A nanobody against an archaeal nucleotidyltransferase domain protein

This site asks a binder to cover a nonpolar patch while accommodating charges of both signs around it. Leucine, valine, alanine and phenylalanine side chains lie on helices and neighboring strands, close to aspartates, glutamates and arginines that are costly to strip of water unless they gain a polar partner. The target is a polymerase beta nucleotidyltransferase domain-containing protein from Thermoprotei, possibly a single domain of it. All structures and binding outcomes here are computational predictions, and none has been measured in a laboratory.

Target sequence: MASARWCPLSEVETFRRLVKERLGSRVLVLTLFGSRAEGRSTAASDVDVAVLPAGGGVEERLALACDVAELASRAFGVPEDRVDIVFLDDESLPIELLFKAVAKGVLIYCRDAELYRDLRLRVTSEYLDFRVFKEKLGLTQAYLRALRRDLVGEGRGAAKGH

Starting nanobody: QVQLVESGGGLVQAGGSLRLSCGASGTSSIPRFMGWYRQASGKQRELVASILYNGMKLYADSVKGRFTISRDNAKNTVYLQMNSLKPEDTAVYYCKARGGSVDDREDYWGQGTQVTVSS

A model of the two together, with the target as the first chain:
């Protein structure tokens, strides 16, 4: 009579169920990211959640953030102030964070699997372009630091008439 | 049971600053968010700024860069620093707190404080 024990859902599966049941009409994509998505979490770890809303303005984002924080708190057994939420359509979101949230994150909910797949491809492509840009900028900055050292160095660039 | 008391409103010239305060009392739990709404004469009430229990802040586009919300959890008080005020910021400003759960929400409103910005 093994069915007399319900099999407890993992915290992630509990979160998936709660999000689907309570937020399904309001969200296009929701992912878990950070240490909990990467298998490095402790009981003290924050819960990092990324959300692509289905629509609405600032009021809906506020309502969504509150509701997501509550559901994550229930699922992971953490206080709501340990739940961090980012919105995937926030234009000020750094590409590294967007990549971490979408490509490295654990999918909790998506309304359309193709939408999520396309989002991951786009974010990954943009991240790789950024990595190349960042490497090139770092090389330029290193060159400029070396140039400044050479030009400001004692006695070289400021010839004294010797 | 939650009581919200606003203060800091008044008359100010355009370009000036005001700091609104909203203290919450009588709460048995920390509200999920606290924030500010405003209602200009003849208009619908609109969100200005809010801060969630987790520290996340949300602003209306019309006030971004000019207004700053902050929260003192020890005093259970939320503040709105309003800089570079414009005549269109003239309104009654209401403090709001949300408690309860997604299943049974409890919204509390203050009485409002008048902010008037003259040109």
């Amino acid at each position: 009579m093994a069915s007399a024990r319900w099999c407890p859902l993992s915290e992630v599966e509990t979160f998936r169920r709660l999000v689907k049941e309570r937020l399904g009409s309001r969200v296009l994509v929701l992912t878990l990211f950070g240490s909990r998505a990467e298998g490095r979490s402790t009981a003290a770890s924050d819960v990092d959640v990324a959300v692509l809303p289905a629509g609405g303005g600032v009021e809906e984002r506020l309502a969504l953030a509150c509701d997501v924080a509550e559901l994550a708190s229930r699922a992971f057994g953490v206080p709501e102030d340990r739940v961090d939420i980012v919105f995937l359509d926030d234009e000020s979101l750094p590409i590294e964070l967007l990549f971490k949230a979408v490509a490295k994150g654990v999918l909790i909910y998506c309304r359309d699997a193709e939408l999520y797949r396309d989002l991951r491809l786009r974010v990954t492509s943009e991240y790789l372009d950024f990595r190349v840009f960042k490497e090139k900028l770092g090389l330029t900055q290193a060159y400029l630091r070396a140039l400044r050292r050479d030009l400001v160095g004692e006695g070289r660039g400021a010839a004294k008439g010797h | 049971q939650v009581q919200l008391v606003e203060s800091g409103g008044g008359l100010v010239q355009a370009g000036g600053s005001l700091r609104l305060s909203c203290g919450a009392s009588g709460t048995s739990s920390i509200p999920r968010f606290m924030g500010w709404y405003r209602q200009a004469s003849g208009k619908q009430r609109e969100l200005v700024a809010s801060i969630l229990y987790n520290g996340m802040k949300l602003y209306a586009d019309s006030v971004k860069g000019r207004f700053t919300i902050s929260r003192d959890n020890a005093k259970n008080t939320v503040y709105l620093q309003m800089n570079s005020l414009k005549p269109e910021d003239t309104a009654v400003y209401y403090c709001k707190a949300r408690g309860g759960s997604v299943d049974d929400r409890e919204d509390y409103w203050g009485q409002g404080t008048q902010v008037t910005v003259s040109s």

Residues are numbered sequentially along each chain, without an antibody numbering scheme. In the starting model, the nanobody's Phe33, Leu47, Ser50, Leu52 and Leu58 gather around target Leu62, while CDR3 meets the charged helical residues. Every swap is made in the nanobody, and each trial is compared with the parent, the best design up to that point.

Trial 1, Met56Val, is strongly disfavored by the calculation. In the parent, this CDR2 methionine rests against Phe87 on a target strand, whereas the variant cannot be placed on the target with confidence. Valine is also nonpolar, but it is shorter and branches next to the backbone, so it may lack the reach that this contact needs.

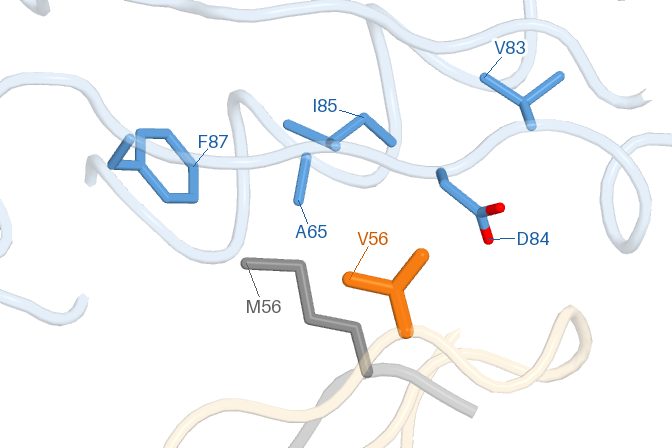
Met56Val near target Ile85 and Phe87, with the old side chain gray, the new one orange and target residues blue. These views use one predicted model apiece and draw its polar contacts as dashes; only those that persist from model to model count as bonds in the text.

In trial 2, Leu52Met + Asn54Met + Asp103Trp, predicted affinity falls sharply. The parent's Leu52 lies against target Leu62, Ala65 and Cys66, its Asn54 hydrogen bonds to the backbone of target Val83, and its Asp103 forms salt bridges with target Arg22 and Arg74. No reliable pose emerges for the variant. Two polar partners give way to largely nonpolar ones, a plausible cost, although the swaps cannot be judged separately.

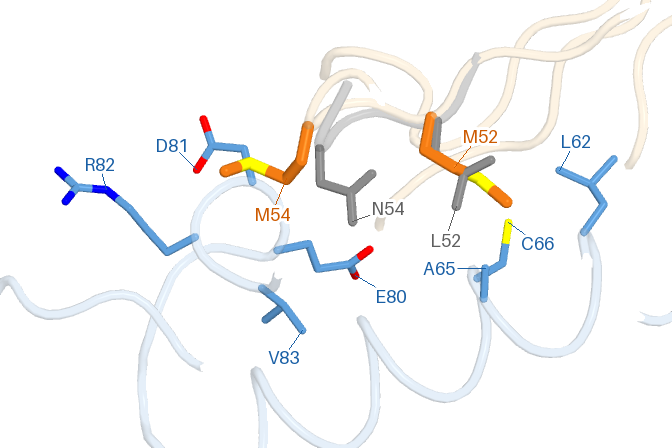
Leu52Met and Asn54Met, laid onto the parent's pose, near target Leu62, Ala65, Cys66, Asp81 and Val83.

Trial 3, Phe33Tyr + Ser50Arg + Arg105Lys, is expected to reduce affinity. Its placement is uncertain, leaving only the old contacts as evidence. Phe33 covers target Leu62 and Cys66, Ser50 also touches that leucine, and Arg105 pairs with target Asp67. The swaps at 33 and 105 are conservative, so a long, charged arginine beside the target's leucine is the likeliest difficulty.

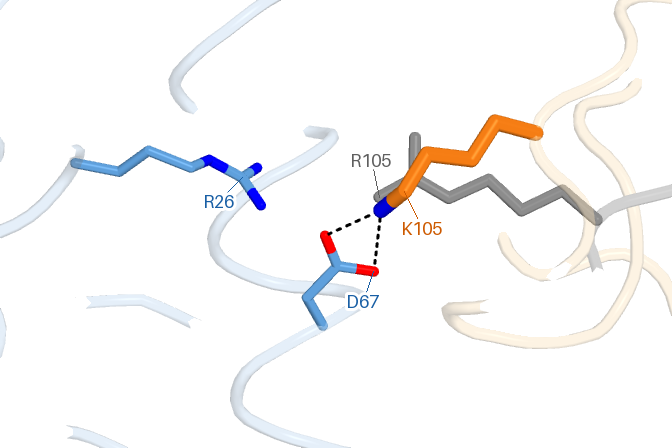
Arg105Lys with target Arg26 and Asp67.

With Phe33Tyr + Leu58Phe + Val102Ile in trial 4, the modelled interface improves greatly. Tyr33 keeps the contacts with target Leu62 and Cys66. In CDR2, Leu58 touches target Arg61 and Leu62, while the new phenylalanine settles against target Val58 and Leu62. In CDR3, Ile102 preserves the packing on target Asp67 and Glu70 and its backbone hydrogen bond to Glu70, and also reaches target Arg22. Slightly larger side chains may fill the interface better, but no single swap can take the credit. All three are carried forward.

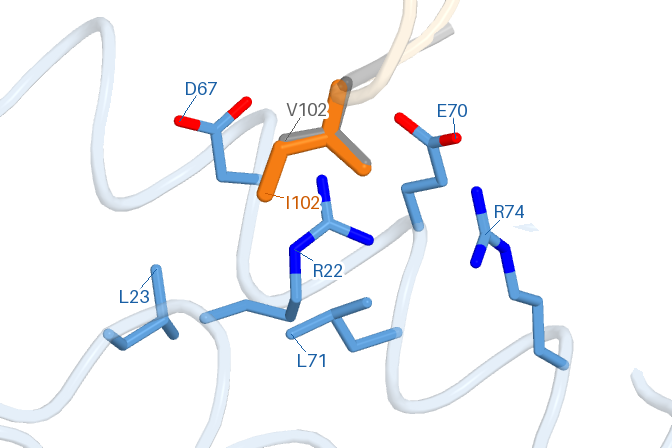
Val102Ile among target Arg22, Asp67, Glu70 and Leu71.

Trial 5, Arg32Lys, is favored by the calculation and becomes the parent. The CDR1 lysine retains the salt bridges to target Glu70 and Glu80 and the contact with target Cys66, though it packs less against the glutamates, and the nanobody's Leu52 leaves target Leu62. A compact ammonium group may suit this acidic spot better than a broad guanidinium, but the contacts show no clear gain.

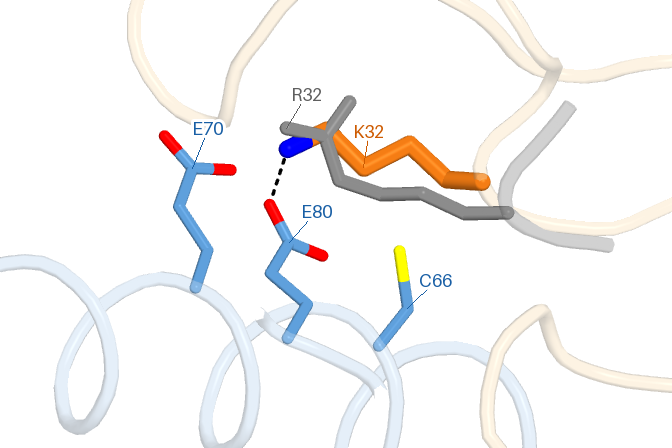
Arg32Lys with target Cys66, Glu70 and Glu80.

Predicted affinity falls in trial 6, Arg98Val. This CDR3 arginine only grazes target Cys66, and valine makes no lasting contact. Elsewhere the nanobody gains contacts, including Ile102 with target Leu71 and a salt bridge from Arg105 to target Glu70. These changes do not explain the loss, which might instead reflect how valine shapes the base of the loop.

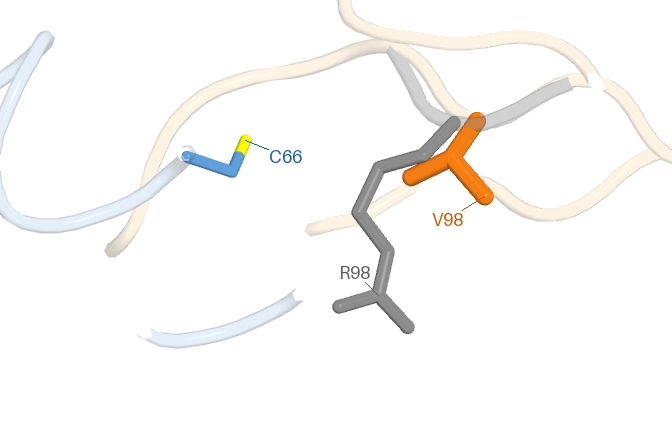
Arg98Val beside target Cys66.

Trial 7, Ser101Thr, leaves predicted affinity essentially unchanged. The CDR3 serine brushes target Glu70 and Arg74, and threonine brushes only Glu70. At the rim of the interface, the extra methyl group apparently has little to pack against. The parent stays.

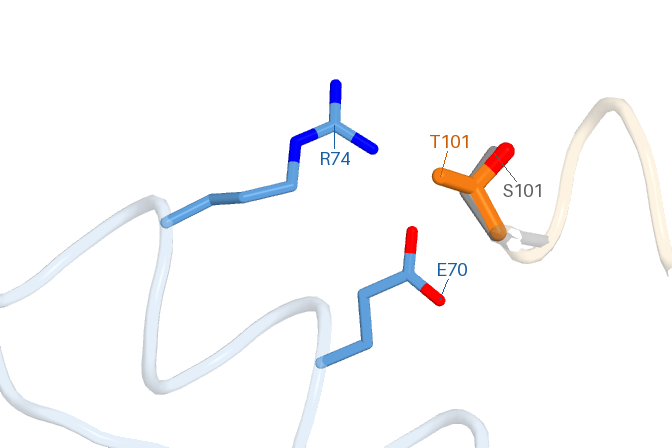
Ser101Thr near target Glu70 and Arg74.

For trial 8, Asn54Gly + Ile102Val + Asp103Glu, the calculation shows no real preference. Gly54 gives up the hydrogen bond to target Val83 and hardly meets target Asp81. Val102 holds the isoleucine's contacts and adds target Leu71. Glu103 keeps the salt bridges to target Arg22 and Arg74, but brings its charge close to target Glu70. Each swap may be tolerated, or gains and losses may cancel. None is retained.

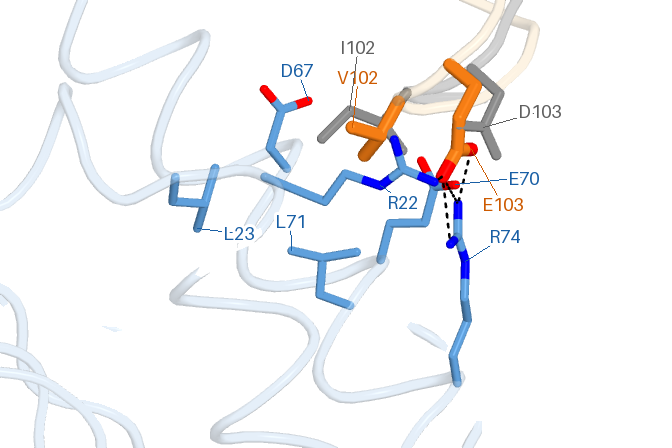
Ile102Val and Asp103Glu among target Arg22, Asp67, Glu70, Leu71 and Arg74.

The modelled interface deteriorates severely in trial 9, Tyr33Met + Ser50Asp + Asp103Glu. Met33 keeps target Leu62 but loses Cys66, and Asp50 puts a carboxylate against the same leucine. Glu103 behaves as in the previous trial, which suggests that the trouble lies with the other swaps. Burying a charge at 50 is a reasonable suspect, as in trial 3, and a new hydrogen bond from Tyr53 to the backbone of target Glu80 does not compensate.

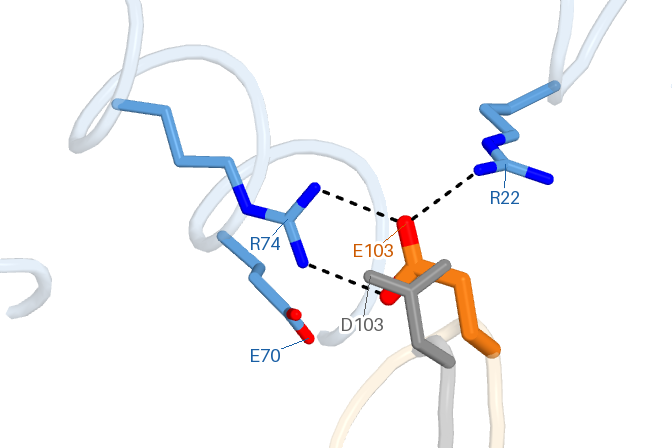
Asp103Glu with target Arg22, Glu70 and Arg74.

Trial 10, Tyr53Arg + Gly99Leu + Ser101Thr, is expected to enhance affinity, and all three swaps enter the parent. Tyr53 lies against the target loop at Glu80 and Asp81, which the arginine only skims. Position 99 has no stable target contact before or after, Thr101 stays at the rim, and Leu52 loses target Cys66. The contacts therefore leave the gain unexplained. Attraction to the acidic loop or a less flexible CDR3 could contribute, while Ser101Thr alone makes no difference in trial 7.

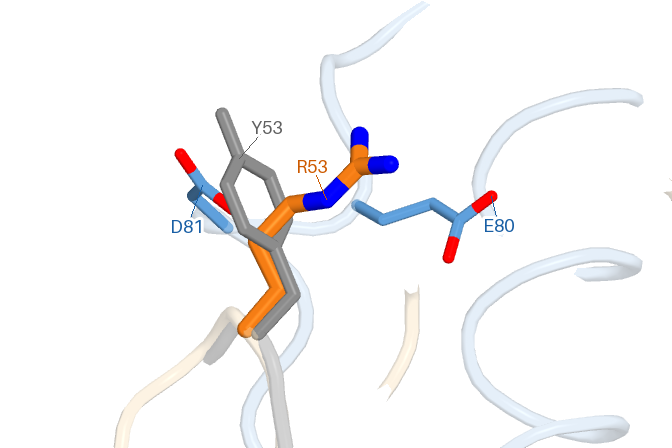
Tyr53Arg beside target Glu80 and Asp81.

In trial 11, Tyr33Ser + Leu52Arg + Ile102Leu, predicted affinity holds about level, and the parent stays. Ser33 gives up most of the packing on target Leu62 and Cys66. Arg52 trades contact with target Ala65 for hydrogen bonds to the backbone of target Glu80 and Val83. Leu102 keeps its backbone hydrogen bond to target Glu70 but no longer packs against it. The nanobody's Asn54 shifts its hydrogen bond to target Asp81, and Arg98 gains a salt bridge with target Asp67. New polar interactions seem to offset the lost packing.

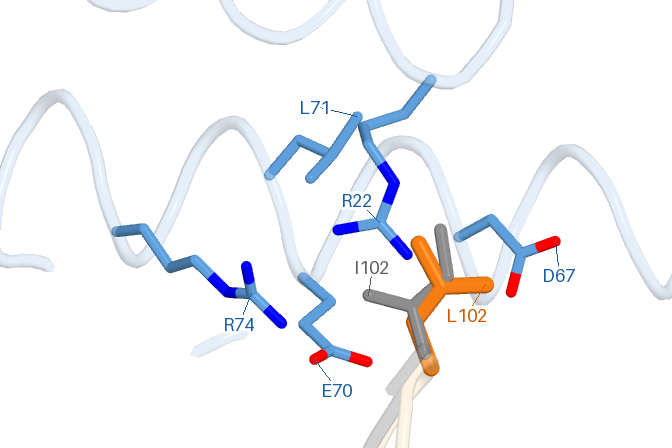
Ile102Leu among target Arg22, Asp67 and Glu70.

Trial 12, Arg53Ile, is neither favored nor disfavored by the calculation and is not kept. Isoleucine restores packing against target Glu80 and Asp81, and Leu52 regains target Cys66. A positive charge at 53 thus appears dispensable, which weakens the electrostatic explanation for trial 10.

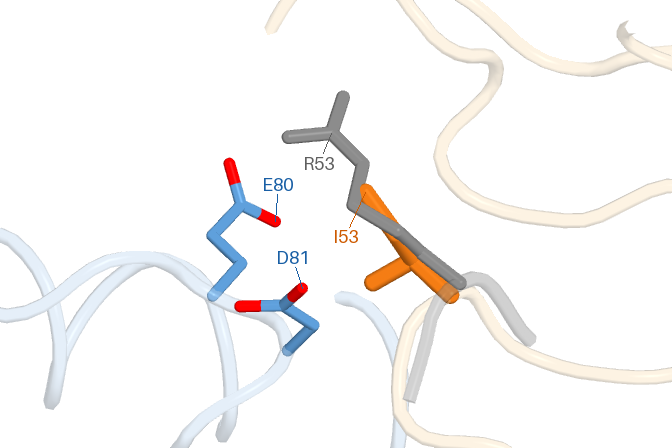
Arg53Ile beside target Glu80 and Asp81.

Arg53Ile + Gly55Arg + Arg98Asn, trial 13, has little effect on predicted affinity. Ile53 again lies on the target's acidic loop, position 55 remains out of steady contact, and Asn98 grazes target Cys66 as arginine does. Since asparagine is tolerated here, loss of charge alone is unlikely to explain the valine result in trial 6. The parent is unchanged.

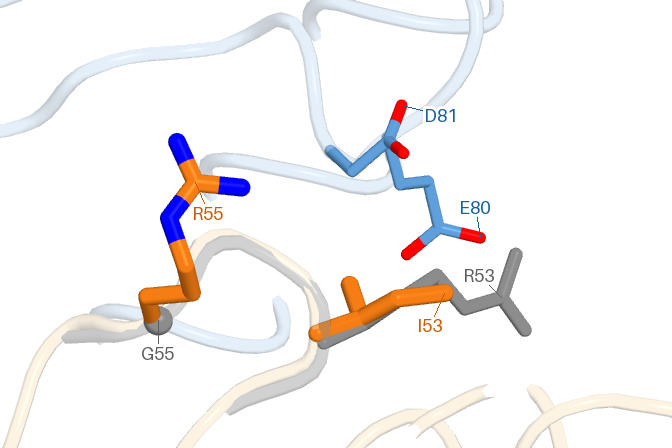
Arg53Ile and Gly55Arg with target Glu80 and Asp81.

Trial 14, Phe58Asp, is expected to reduce affinity drastically. In the current parent, the ring nestles among target Val58, Arg61, Leu62, Ala65 and Phe87. Aspartate holds none of these contacts, and the nanobody's Met56 also loses target Phe87. A small, strongly hydrated carboxylate is a poor substitute on this mostly nonpolar surface, even with target Arg61 nearby.

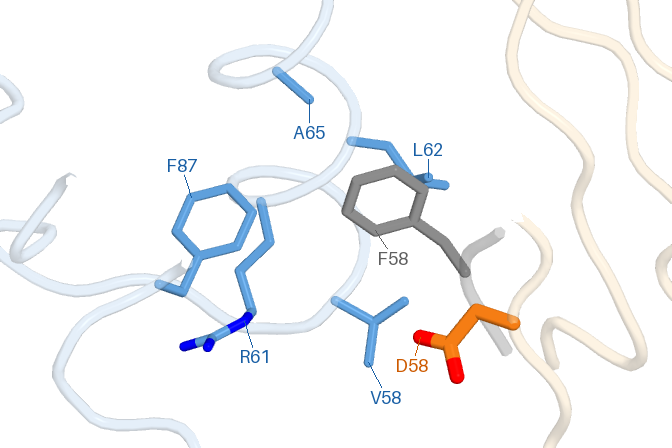
Phe58Asp among target Val58, Arg61, Leu62, Ala65 and Phe87.

The calculation heavily disfavors trial 15, Tyr33Trp + Asn54Leu + Ile102Tyr. The variant has no dependable pose. Larger rings replace side chains already fitted against target Leu62 and Cys66 and against target Arg22, Asp67 and Glu70, so crowding is plausible. Leu54 cannot make the asparagine's side-chain hydrogen bond, but neither can the glycine tolerated in trial 8.

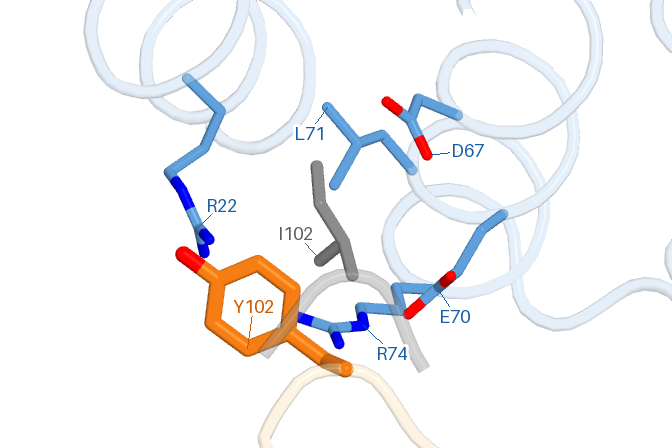
Ile102Tyr, laid onto the parent's pose, among target Arg22, Asp67, Glu70 and Arg74.

Trial 16, Leu52Tyr + Tyr59Phe + Thr101Tyr, brings a steep fall in predicted affinity. In the parent, Leu52 touches target Ala65, Tyr59 brushes target Val58, and Thr101 sits lightly by target Glu70 and Arg74. The variant's position is unresolved. A rigid ring at 52 may not fit where a flexible arginine can turn toward the target backbone, although the other swaps could also be responsible.

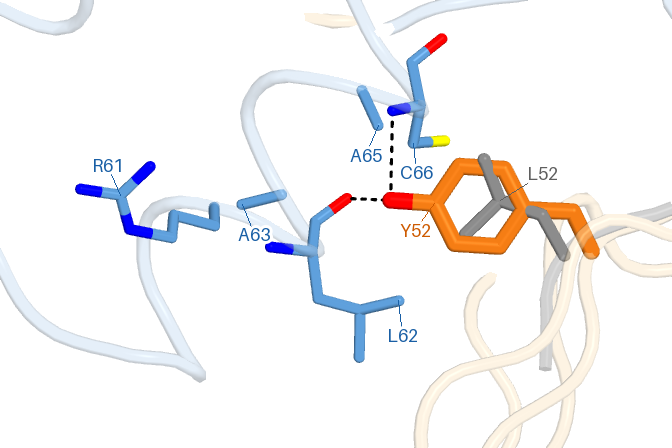
Leu52Tyr near target Leu62, Ala65 and Cys66.

With Arg53Tyr + Asp103Asn + Arg105Gly in trial 17, the modelled interface deteriorates markedly. Tyr53 packs against target Asp81, but neutral Asn103 loses the salt bridges to target Arg22 and Arg74, and Gly105 loses the one to target Asp67. Ile102 also parts from target Arg22. Tyrosine at 53 is present in earlier parents, so the lost CDR3 charge pairs are the more likely cause, even though Arg105 no longer sits near the like charge of target Arg26.

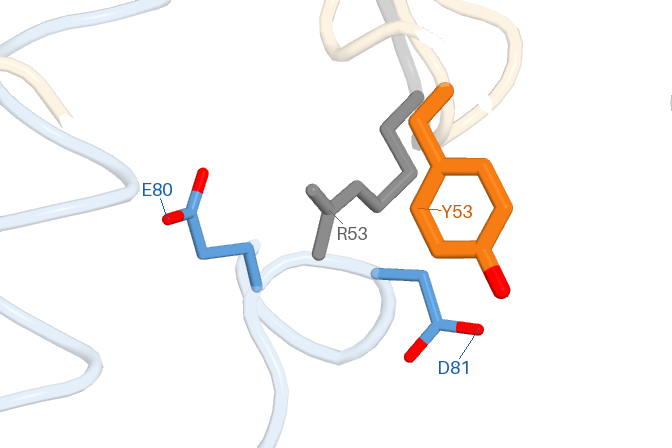
Arg53Tyr beside target Glu80 and Asp81.

In trial 18, Arg53Ile + Lys57Pro + Arg98Asn, predicted affinity barely moves, and the swaps are not adopted. Ile53 and Asn98 repeat their earlier contacts, and Leu52 recovers target Cys66. Neither lysine nor proline at 57 engages the target steadily, and CDR2 appears to accept the backbone constraint.

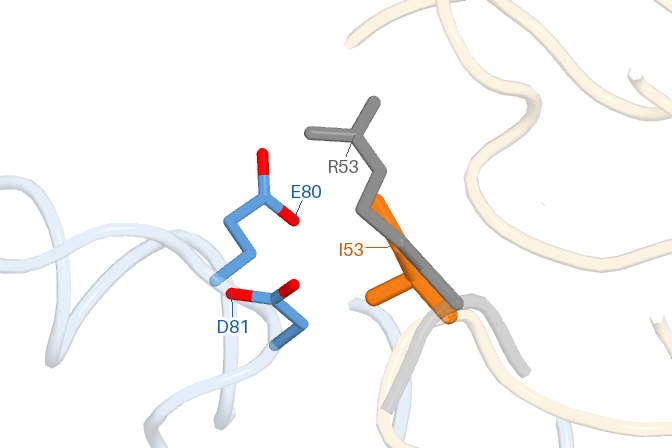
Arg53Ile with target Glu80 and Asp81.

The best design overall comes from trial 10 and carries Arg32Lys + Phe33Tyr + Tyr53Arg + Leu58Phe + Gly99Leu + Ser101Thr + Val102Ile. Its interface is modelled with confidence, and its predicted affinity is far above that of the start.

Final nanobody: QVQLVESGGGLVQAGGSLRLSCGASGTSSIPKYMGWYRQASGKQRELVASILRNGMKFYADSVKGRFTISRDNAKNTVYLQMNSLKPEDTAVYYCKARLGTIDDREDYWGQGTQVTVSS

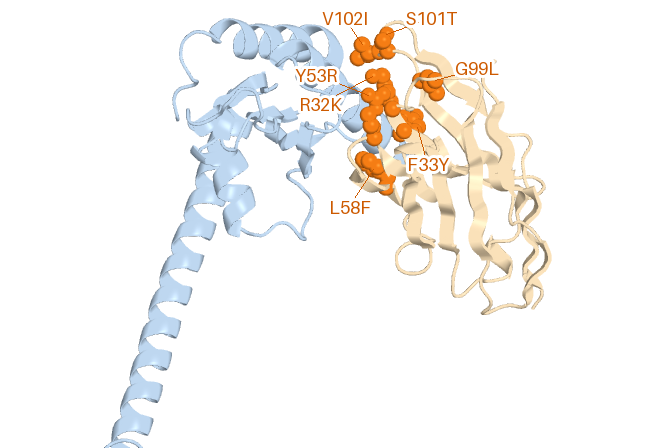
The final complex, with the target pale blue, the nanobody pale orange and side chains that differ from the start as orange spheres.

The predictions favor a binder that covers the target's nonpolar patch from Val58 and Leu62 across to Ile85 and Phe87. On the nanobody, Phe58 and the long, flexible Met56 have the clearest support. Tyr33, Ser50, Leu52 and framework Leu47 complete the cover, while framework Tyr37 hydrogen bonds to target Glu59. Around this patch, the predictions favor matched charges: lysine at 32 for target Glu70 and Glu80, an acid at 103 for target Arg22 and Arg74, and Arg105 for target Asp67. A medium-sized aliphatic residue suits 102, whose backbone hydrogen bonds to target Glu70, and positions 53, 55 and 57 appear more permissive.

The swaps to avoid on the evidence of single changes are valine at 56 or 98 and aspartate at 58. Combined swaps also argue, less firmly, against a charge at 50, bulky nonpolar residues at 54, larger rings at 33, 52 or 102, and removal of the charges at 103 and 105.